# Fitting two helices to a VCBS repeat-containing protein

How can a small protein grip a surface that is both acidic and oily? This site on a VCBS repeat-containing protein from a Gemmatimonadota bacterium scatters carboxylates among prolines, leucines and phenylalanines, mostly in loops. A binder must cover the nonpolar groups while leaving the charges with partners or water. All structures and binding outcomes here come from computation, not from measurement.

The target sequence: MPPSRWRSGTPIRWPLLSCLLMLAACAPTLAGPDGFPLSPAEQAALRPLLAAHPGARLARRADHTAPLLAEYLADHPGFHPYFSRADVDQSGRPDLLVALVARGTLGPEFTLYFFRDSAAGFGAPVRLGQPLPFADSAILPGEGGLYLGPLESDAGFFFTWNPVTGRLEEVRDSTS

The starting binder, a 68-residue minibinder that meets the target with two helices: DDELEELKSDIRRLQRRYARMAAVVARAARRAGGGRRGRRRQRRRELALAGQKSFLDWAIRRYELLSQ

Predicted starting complex, target first:
């Protein structure tokens, strides 16, 4: 069989939007953790993040080792410790919170990312602190903030949305 | 350097929070009813405390690794 020419049969003067649509049409579908379906916008946001971290993957429920998760899920069906949608920045649009997991020297290492949603789509990922042990911890978003730490505990890290700075800011004023 | 100092500060906070929660869980164990609901509630508190300990232990281990 002669090799078909790589030419699409279209002029090179295609609009940039047409080129972007052609690239998007060729992108493989990205599955969410544990079978959670991802919207096209979420796939577009997560694909560059995963490409930038080739040794990492989206963390799954099975990556969570604390026995409390099973009892927590009984009270919160559909909860995922490493994947959440919530209006953290109080924009009226659900933001995206995910954990990537990779092999580290001390075992699995998790890195947490926050994506703001807007009318223009998801923004660049914001890393939430340093890689931490999250095998026994979860992402618990709320309106205007989030908690990162063990379930049913206050030992983790709290973040609040600061509308003046436009950032999620860690609450570091612990009573020492 | 900055990562190590931040991690040390986090460990200190986690140690205090663990000690506080361990005391609360121990007091709740002394007051827990012997009934099914009381035992389930106490088991859940103990599971939460264990998760908190694992979080602290990993932070300490990471500090040790990075400080070599």
């Amino acid at each position: 069989m002669p090799p078909s020419r790589w030419r699409s049969g279209t002029p090179i003067r295609w609009p940039l939007l047409s080129c972007l649509l052609m690239l998007a049409a060729c992108a493989p579908t990205l599955a969410g953790p544990d079978g959670f379906p991802l919207s096209p916008a979420e796939q577009a946001a997560l694909r560059p993040l995963l490409a930038a971290h080739p040794g990492a993957r989206l963390a799954r429920r099975a990556d969570h080792t604390a026995p409390l998760l099973a009892e927590y899920l009984a009270d919160h069906p559909g909860f995922h410790p490493y994947f959440s949608r919530a209006d953290v920045d109080q924009s009226g649009r659900p933001d995206l919170l995910v954990a990537l997991v990779a092999r580290g020297t001390l075992g699995p290492e998790f890195t947490l990312y926050f994506f703001r949603d807007s009318a223009a789509g998801f923004g660049a990922p914001v890393r939430l602190g340093q890689p931490l042990p999250f095998a026994d911890s979860a992402i618990l978003p709320g309106e205007g903030g989030l908690y990162l730490g063990p379930l049913e505990s206050d030992a983790g890290f709290f973040f609040t949305w600061n509308p003046v700075t436009g950032r999620l800011e860690e609450v570091r004023d612990s009573t020492s | 350097d900055d990562e190590l100092e931040e991690l040390k500060s986090d460990i200190r906070r986690l140690q205090r929070r663990y000690a506080r929660m361990a005391a609360v869980v121990a007091r709740a164990a002394r007051r827990a009813g012997g009934g099914r609901r009381g035992r389930r509630r106490q088991r859940r508190r103990e599971l939460a405390l264990a998760g908190q300990k694992s979080f602290l232990d990993w932070a300490i281990r990471r500090y040790e690794l990075l400080s070599q």

Each design is made from the best one so far, the incumbent, and compared with it.

## 1. What happens when R61A removes a long, basic side chain?

Predicted binding is essentially unchanged, and the starting design remains the incumbent. On the binder's second helix, R61 only grazes the target's L106, as does alanine, so there seems to be little to lose.

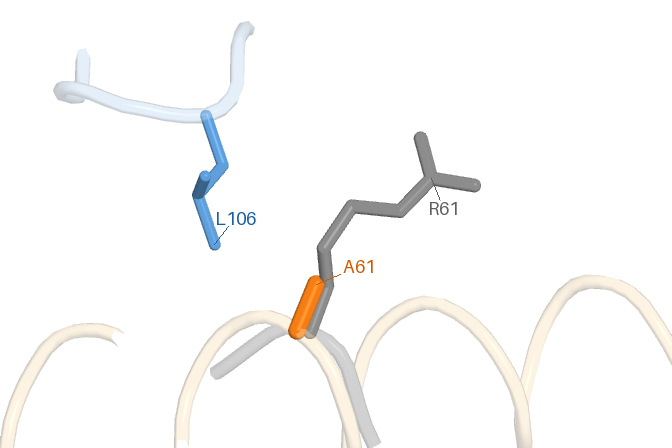
R61A beside the target's L106, with the old side chain gray, the new one orange and target residues blue. Only one of the repeated predictions is pictured each time, with dashes for its possible hydrogen bonds; the text counts only contacts that most of the models share.

## 2. Can valine stand in for leucine in L47V?

The replacement is predicted to weaken binding and is dropped. L47, on the second helix, rests against the target's P67 and L68. With valine, the binder cannot be placed reliably. Valine is shorter and less comfortable in a helix, so it may fail to cover this nonpolar patch.

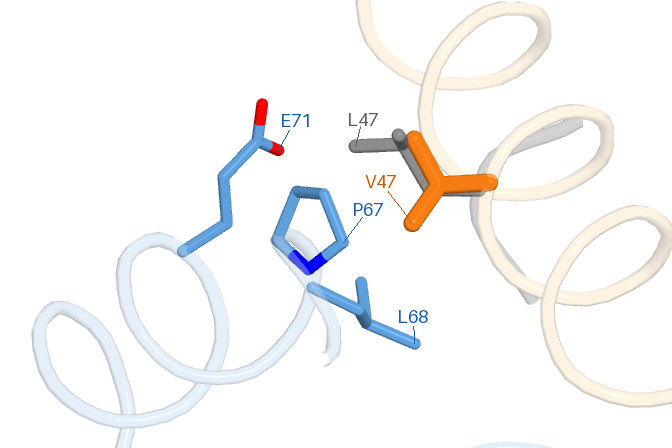
L47V laid onto the earlier design's pose, with the target's P67, L68 and E71.

## 3. How does F55R fare against an acidic target?

It is a poorer predicted binder, and F55 stays. This ring on the second helix lies against the target's F134, S137, P150 and F157. The arginine variant yields no trustworthy model, but a plausible explanation is that burying charge in these largely nonpolar surroundings is costly, whatever the target's net charge.

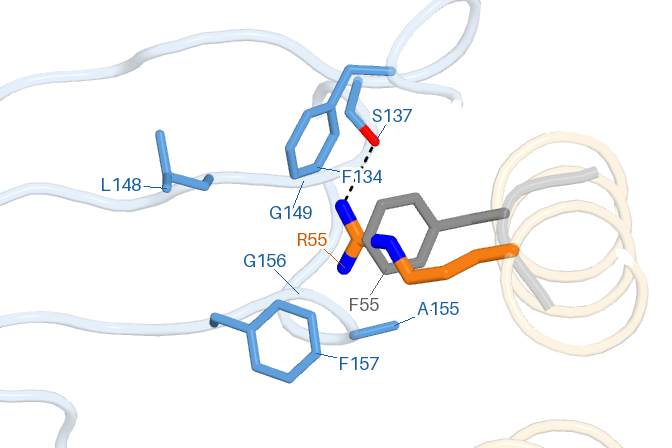
F55R with target residues including F134, S137 and F157.

## 4. What do D10Y and L47P do together?

The pair comes out far behind in the prediction and is discarded. D10, on the first helix, touches the target's F157 and forms a salt bridge with its R172, while L47 covers P67 and L68. The variant's placement is uncertain. Tyrosine cannot form that bridge and proline disrupts helices, but neither replacement can be blamed alone.

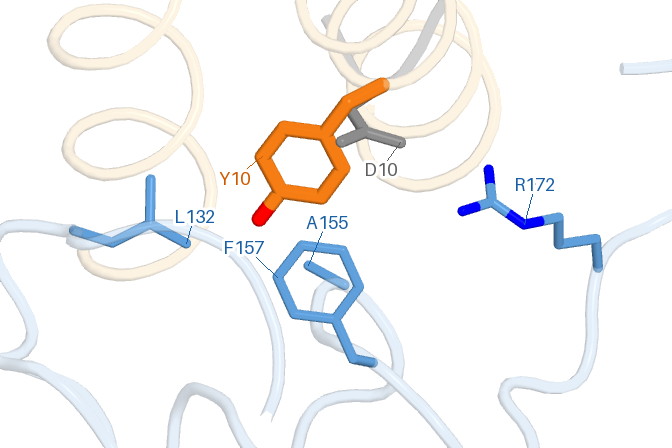
D10Y with the target's L132, A155, F157 and R172.

## 5. What if D10E keeps the charge and adds length?

The prediction hardly moves, so D10 stays. Glutamate only brushes the target's F157 and loses the bridge to R172, but also escapes the like charge of the target's E170. The binder's R13 and R20 lose contacts too. These interactions may be dispensable, or the losses may be offset by reduced repulsion.

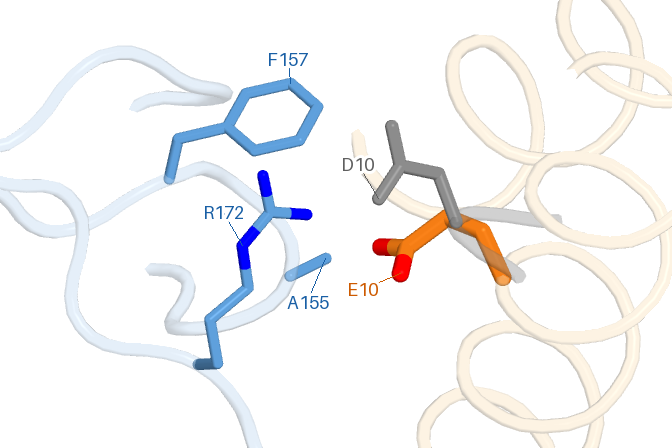
D10E with the target's A155, F157 and R172.

## 6. And if E6D shortens an acid?

This design finishes level in the prediction and is not kept. On the first helix, E6 pairs with the target's R172 while sitting close to its E170. Aspartate makes no lasting contact, so an attraction and a repulsion vanish together and perhaps cancel.

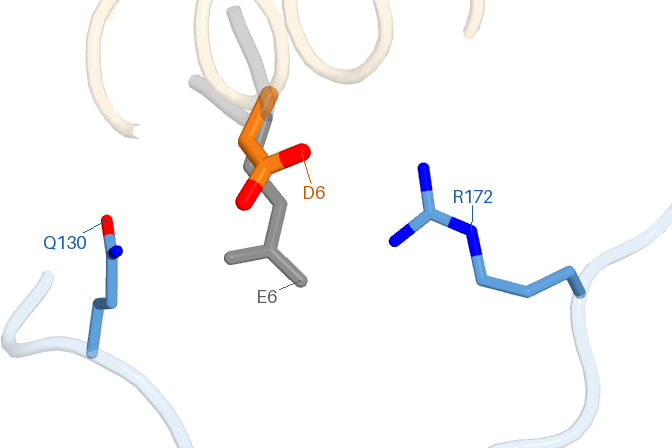
E6D with the target's Q130 and R172.

## 7. Does arginine suit the second helix in L47R?

The replacement is predicted to impair binding, and the incumbent stands. Leucine's contacts with the target's P67 and L68 give way to an uncertain binding arrangement. Arginine has length and valine has oiliness, yet both fall short, suggesting that this patch needs a side chain with both.

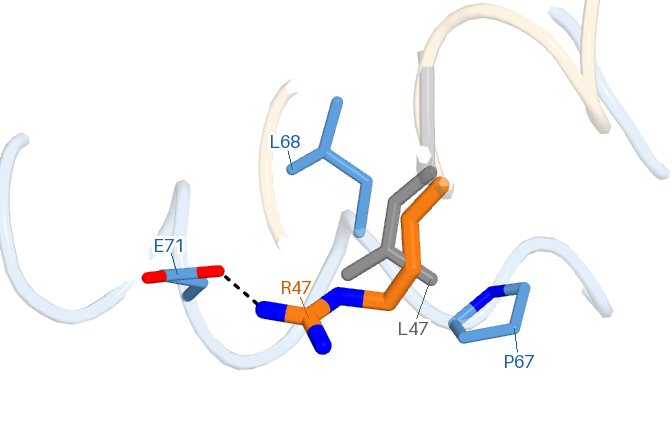
L47R with the target's P67, L68 and E71.

## 8. What comes of combining G51S and A59F?

The modelled interface improves greatly, and this design becomes the incumbent. Both positions lie on the second helix. A59 makes no lasting contact, whereas F59 reaches the target's P133 and F157. S51, like glycine before it, skims the target's D136 and P150, and now A66 too. The binder's F55 gains contact with D136 but leaves F134, its W58 leaves L132, and its E6 loses the bridge to R172.

The new ring plausibly buries more nonpolar surface, and serine may steady the helix relative to glycine. Because they arrive together, the credit cannot be divided.

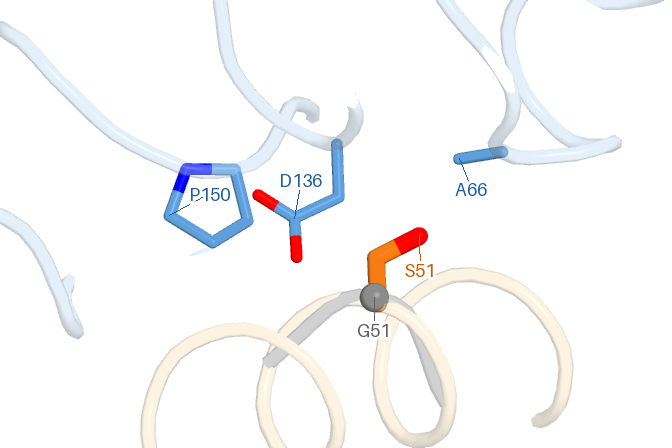
G51S with the target's A66, D136 and P150.

## 9. How does the pairing of A48L and W58M turn out?

It is a much poorer predicted binder and is set aside. On the second helix, L48 extends alanine's contact with the target's E152 to S153. M58 keeps tryptophan's contact with the target's P133 but loses L106, and the binder's F59 slips off P133. Losing a broad ring could loosen this cluster, or leucine could crowd a polar loop; this design cannot distinguish the two.

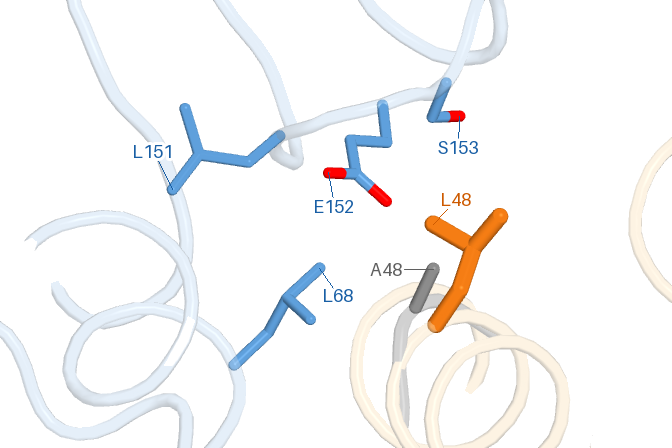
A48L with the target's L68, L151, E152 and S153.

## 10. What difference does a hydroxyl make in F55Y?

Very little in the prediction, so phenylalanine is retained. Tyrosine still lies against the target's P133 and P150, but trades D136 and F157 for G156 and loses a backbone hydrogen bond to D136. Set beside the arginine result, this suggests that an uncharged aromatic ring matters more than its exact contacts.

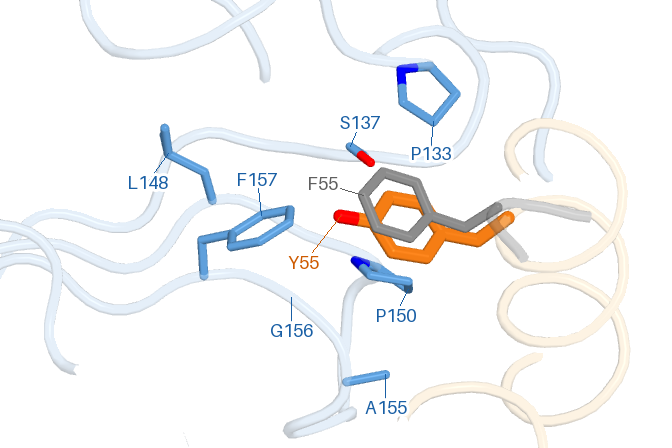
F55Y with target residues including P133, P150, G156 and F157.

## 11. What follows when L47E and R62D add acids?

The modelled interface deteriorates sharply, and neither is kept. In the incumbent, L47 covers the target's P67 and L68, while R62, further along the same helix, lightly touches L106. The variant has no dependable placement. Lost nonpolar contact and repulsion from an acidic target are both plausible causes, and the replacements cannot be judged separately.

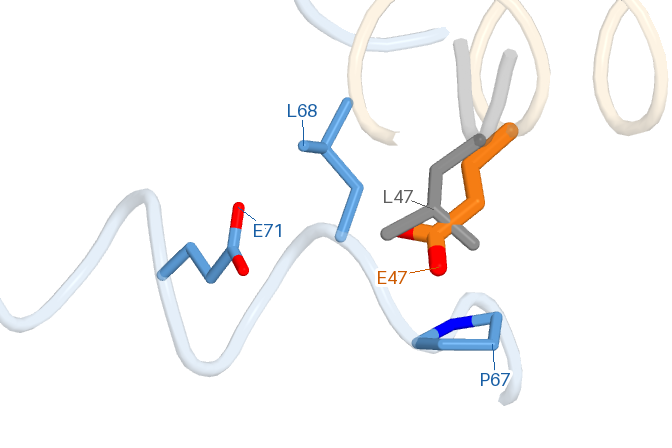
L47E with the target's P67, L68 and E71.

## 12. Does it matter if A48S makes a small residue polar?

Predicted binding stays about the same, and A48 remains. Where alanine leans against the target's E152, serine hydrogen-bonds to the backbone of L151 and E152. Such bonds replace bonds to water, which may be why they bring no clear gain.

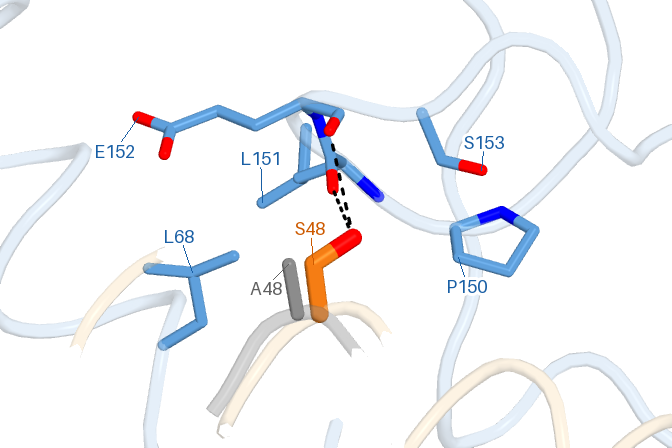
A48S with target residues including L151 and E152.

## 13. What happens when R13L trades charge for a nonpolar group?

The design comes out neither ahead nor behind in the prediction, so R13 stays. On the first helix, arginine hydrogen-bonds to the backbone of the target's G156 and touches F157, but sits near the like charge of R172. Leucine instead lies against the target's R172 and D173, and the binder's S9 gains a hydrogen bond to R172. The exchange appears to be even.

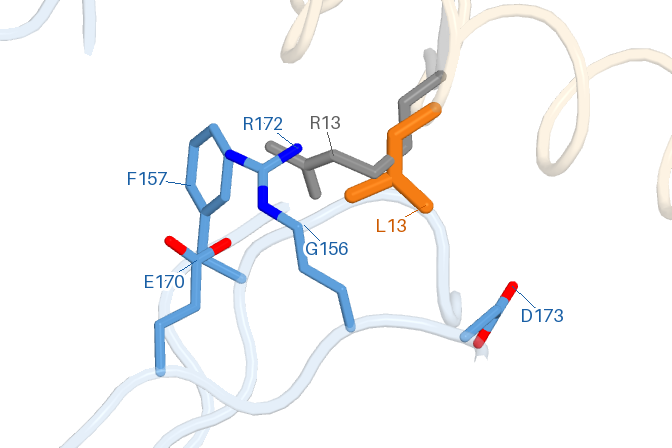
R13L with the target's G156, F157, E170, R172 and D173.

## 14. What does an extra methyl group do in S51T?

It is predicted to weaken binding, and serine stays. Threonine presses against the target's D136 and P150, which serine only skims, while the binder's R43 loses its salt bridge to the target's E71. Closer contact need not help: a branched side chain in a snug space may nudge the helix out of position.

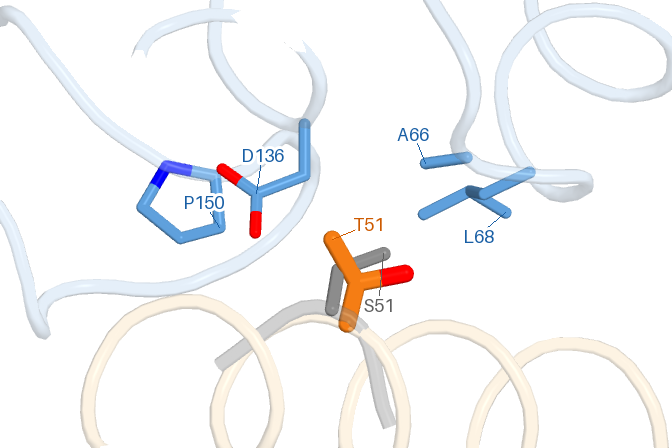
S51T with the target's A66, L68, D136 and P150.

## 15. How does M21R affect the design?

It comes out ahead in the prediction and becomes the incumbent. M21, on the first helix, merely brushes the target's E152 and S153, and arginine makes no lasting contact. The binder's R17 also loses contact with the target's A155, and its R20 loses a bridge to D154. The contacts do not explain the gain, although longer-range attraction to the acidic surface is possible.

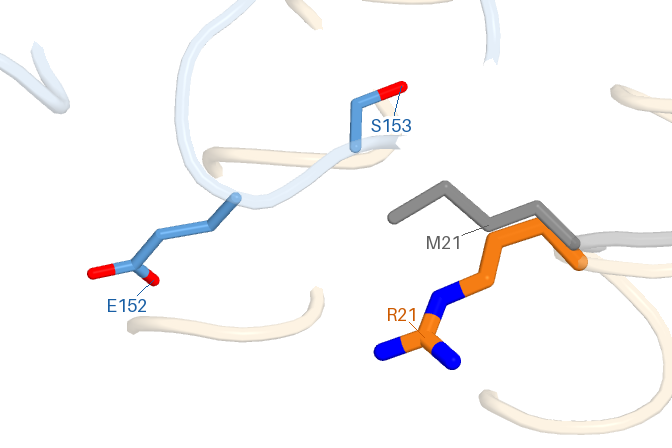
M21R with the target's E152 and S153.

## 16. Are two basic residues interchangeable in R17K?

Lysine is predicted to strengthen binding, and this design takes over as incumbent. Like arginine, K17 on the first helix bridges to the target's D173 and hydrogen-bonds to the backbone of D154. It gives up a bond to the G156 backbone but settles against A155, while the binder's D10 loses its bridge to R172. The slimmer side chain may fit this loop better while preserving the charge pair.

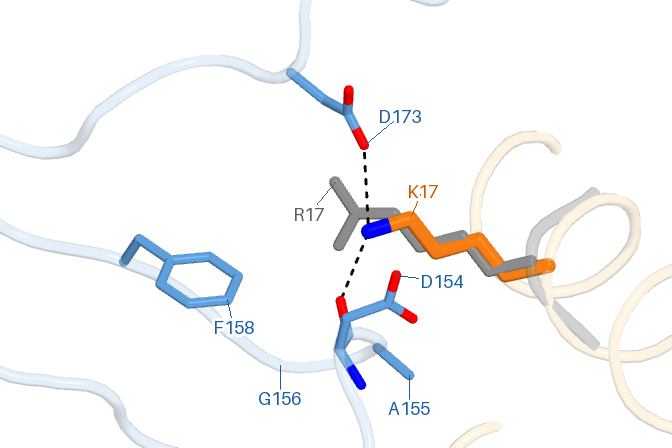
R17K with target residues including D154, A155, G156 and D173.

## 17. What does reversing a charge with R41E do?

It leaves predicted binding much as it was and is not adopted. Neither side chain at this position on the second helix engages the target steadily. The effect of charge therefore seems to depend on where it sits.

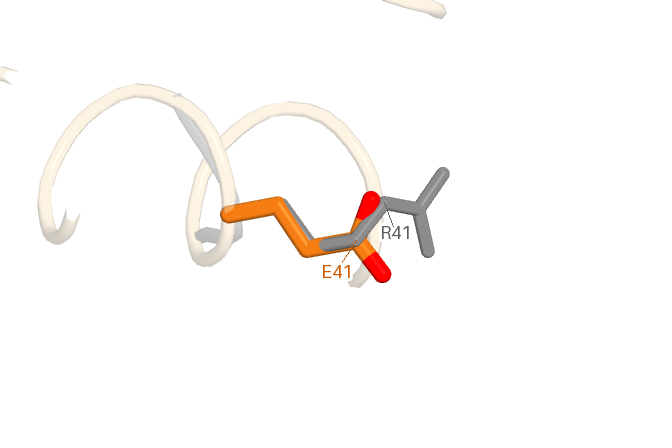
R41E, with no target residue close enough to be drawn.

## 18. What about the opposite reversal, E6R?

The prediction shows no appreciable change, and the incumbent stands. E6 by now has no lasting target contact. Arginine gains a salt bridge to the target's E170 but also approaches its R172. As with aspartate here, neighbouring opposite charges may leave little net effect.

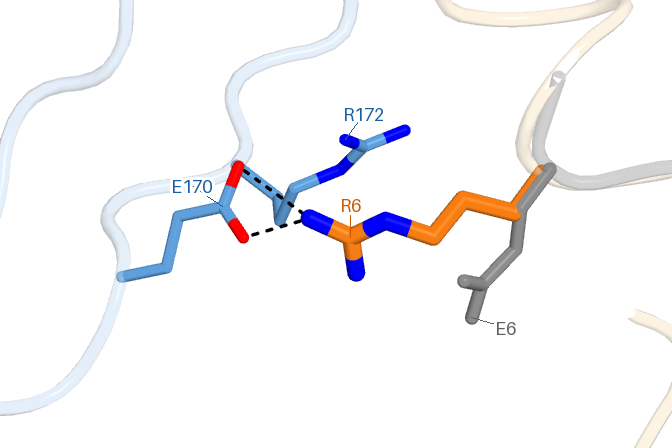
E6R with the target's E170 and R172.

## What does this target want from a binder?

The best design carries G51S, A59F, M21R and R17K. It is a far better predicted binder than the start, and its interface is modelled with confidence.

Its sequence: DDELEELKSDIRRLQRKYARRAAVVARAARRAGGGRRGRRRQRRRELALASQKSFLDWFIRRYELLSQ

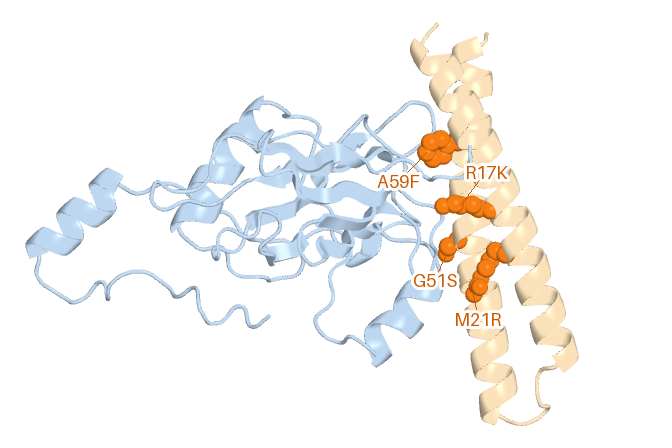
The whole final complex, with the target pale blue, the binder pale orange and side chains that differ from the start as orange spheres.

The predictions favor a nonpolar strip along the binder's second helix. They favor leucine at 47 over the target's P67 and L68, and an uncharged aromatic ring at 55 beside P150. The binder's W58 covers L106 and P133, and its F59 meets F157, although neither is tested alone. At 51, serine is preferred to threonine, and at 48 alanine or serine will serve.

Around that strip, the predictions favor lysine at 17, paired with the target's D173, and arginine at 21, for reasons that remain unclear. In the final model, the binder's R40 and R44 pair with the acidic patch of E71, D75 and E152, its Q52 and S54 hydrogen-bond to S153 and D136, and its L14 and L65 add nonpolar contacts. None of these is varied here. Binder positions 6, 41 and 61 tolerate the replacements tried, as do D10E and R13L.

The predictions argue against shortening L47, putting arginine at 47 or 55, or adding a branch at 51. They also give no reason to expect that an extra hydrogen bond or salt bridge will by itself improve binding.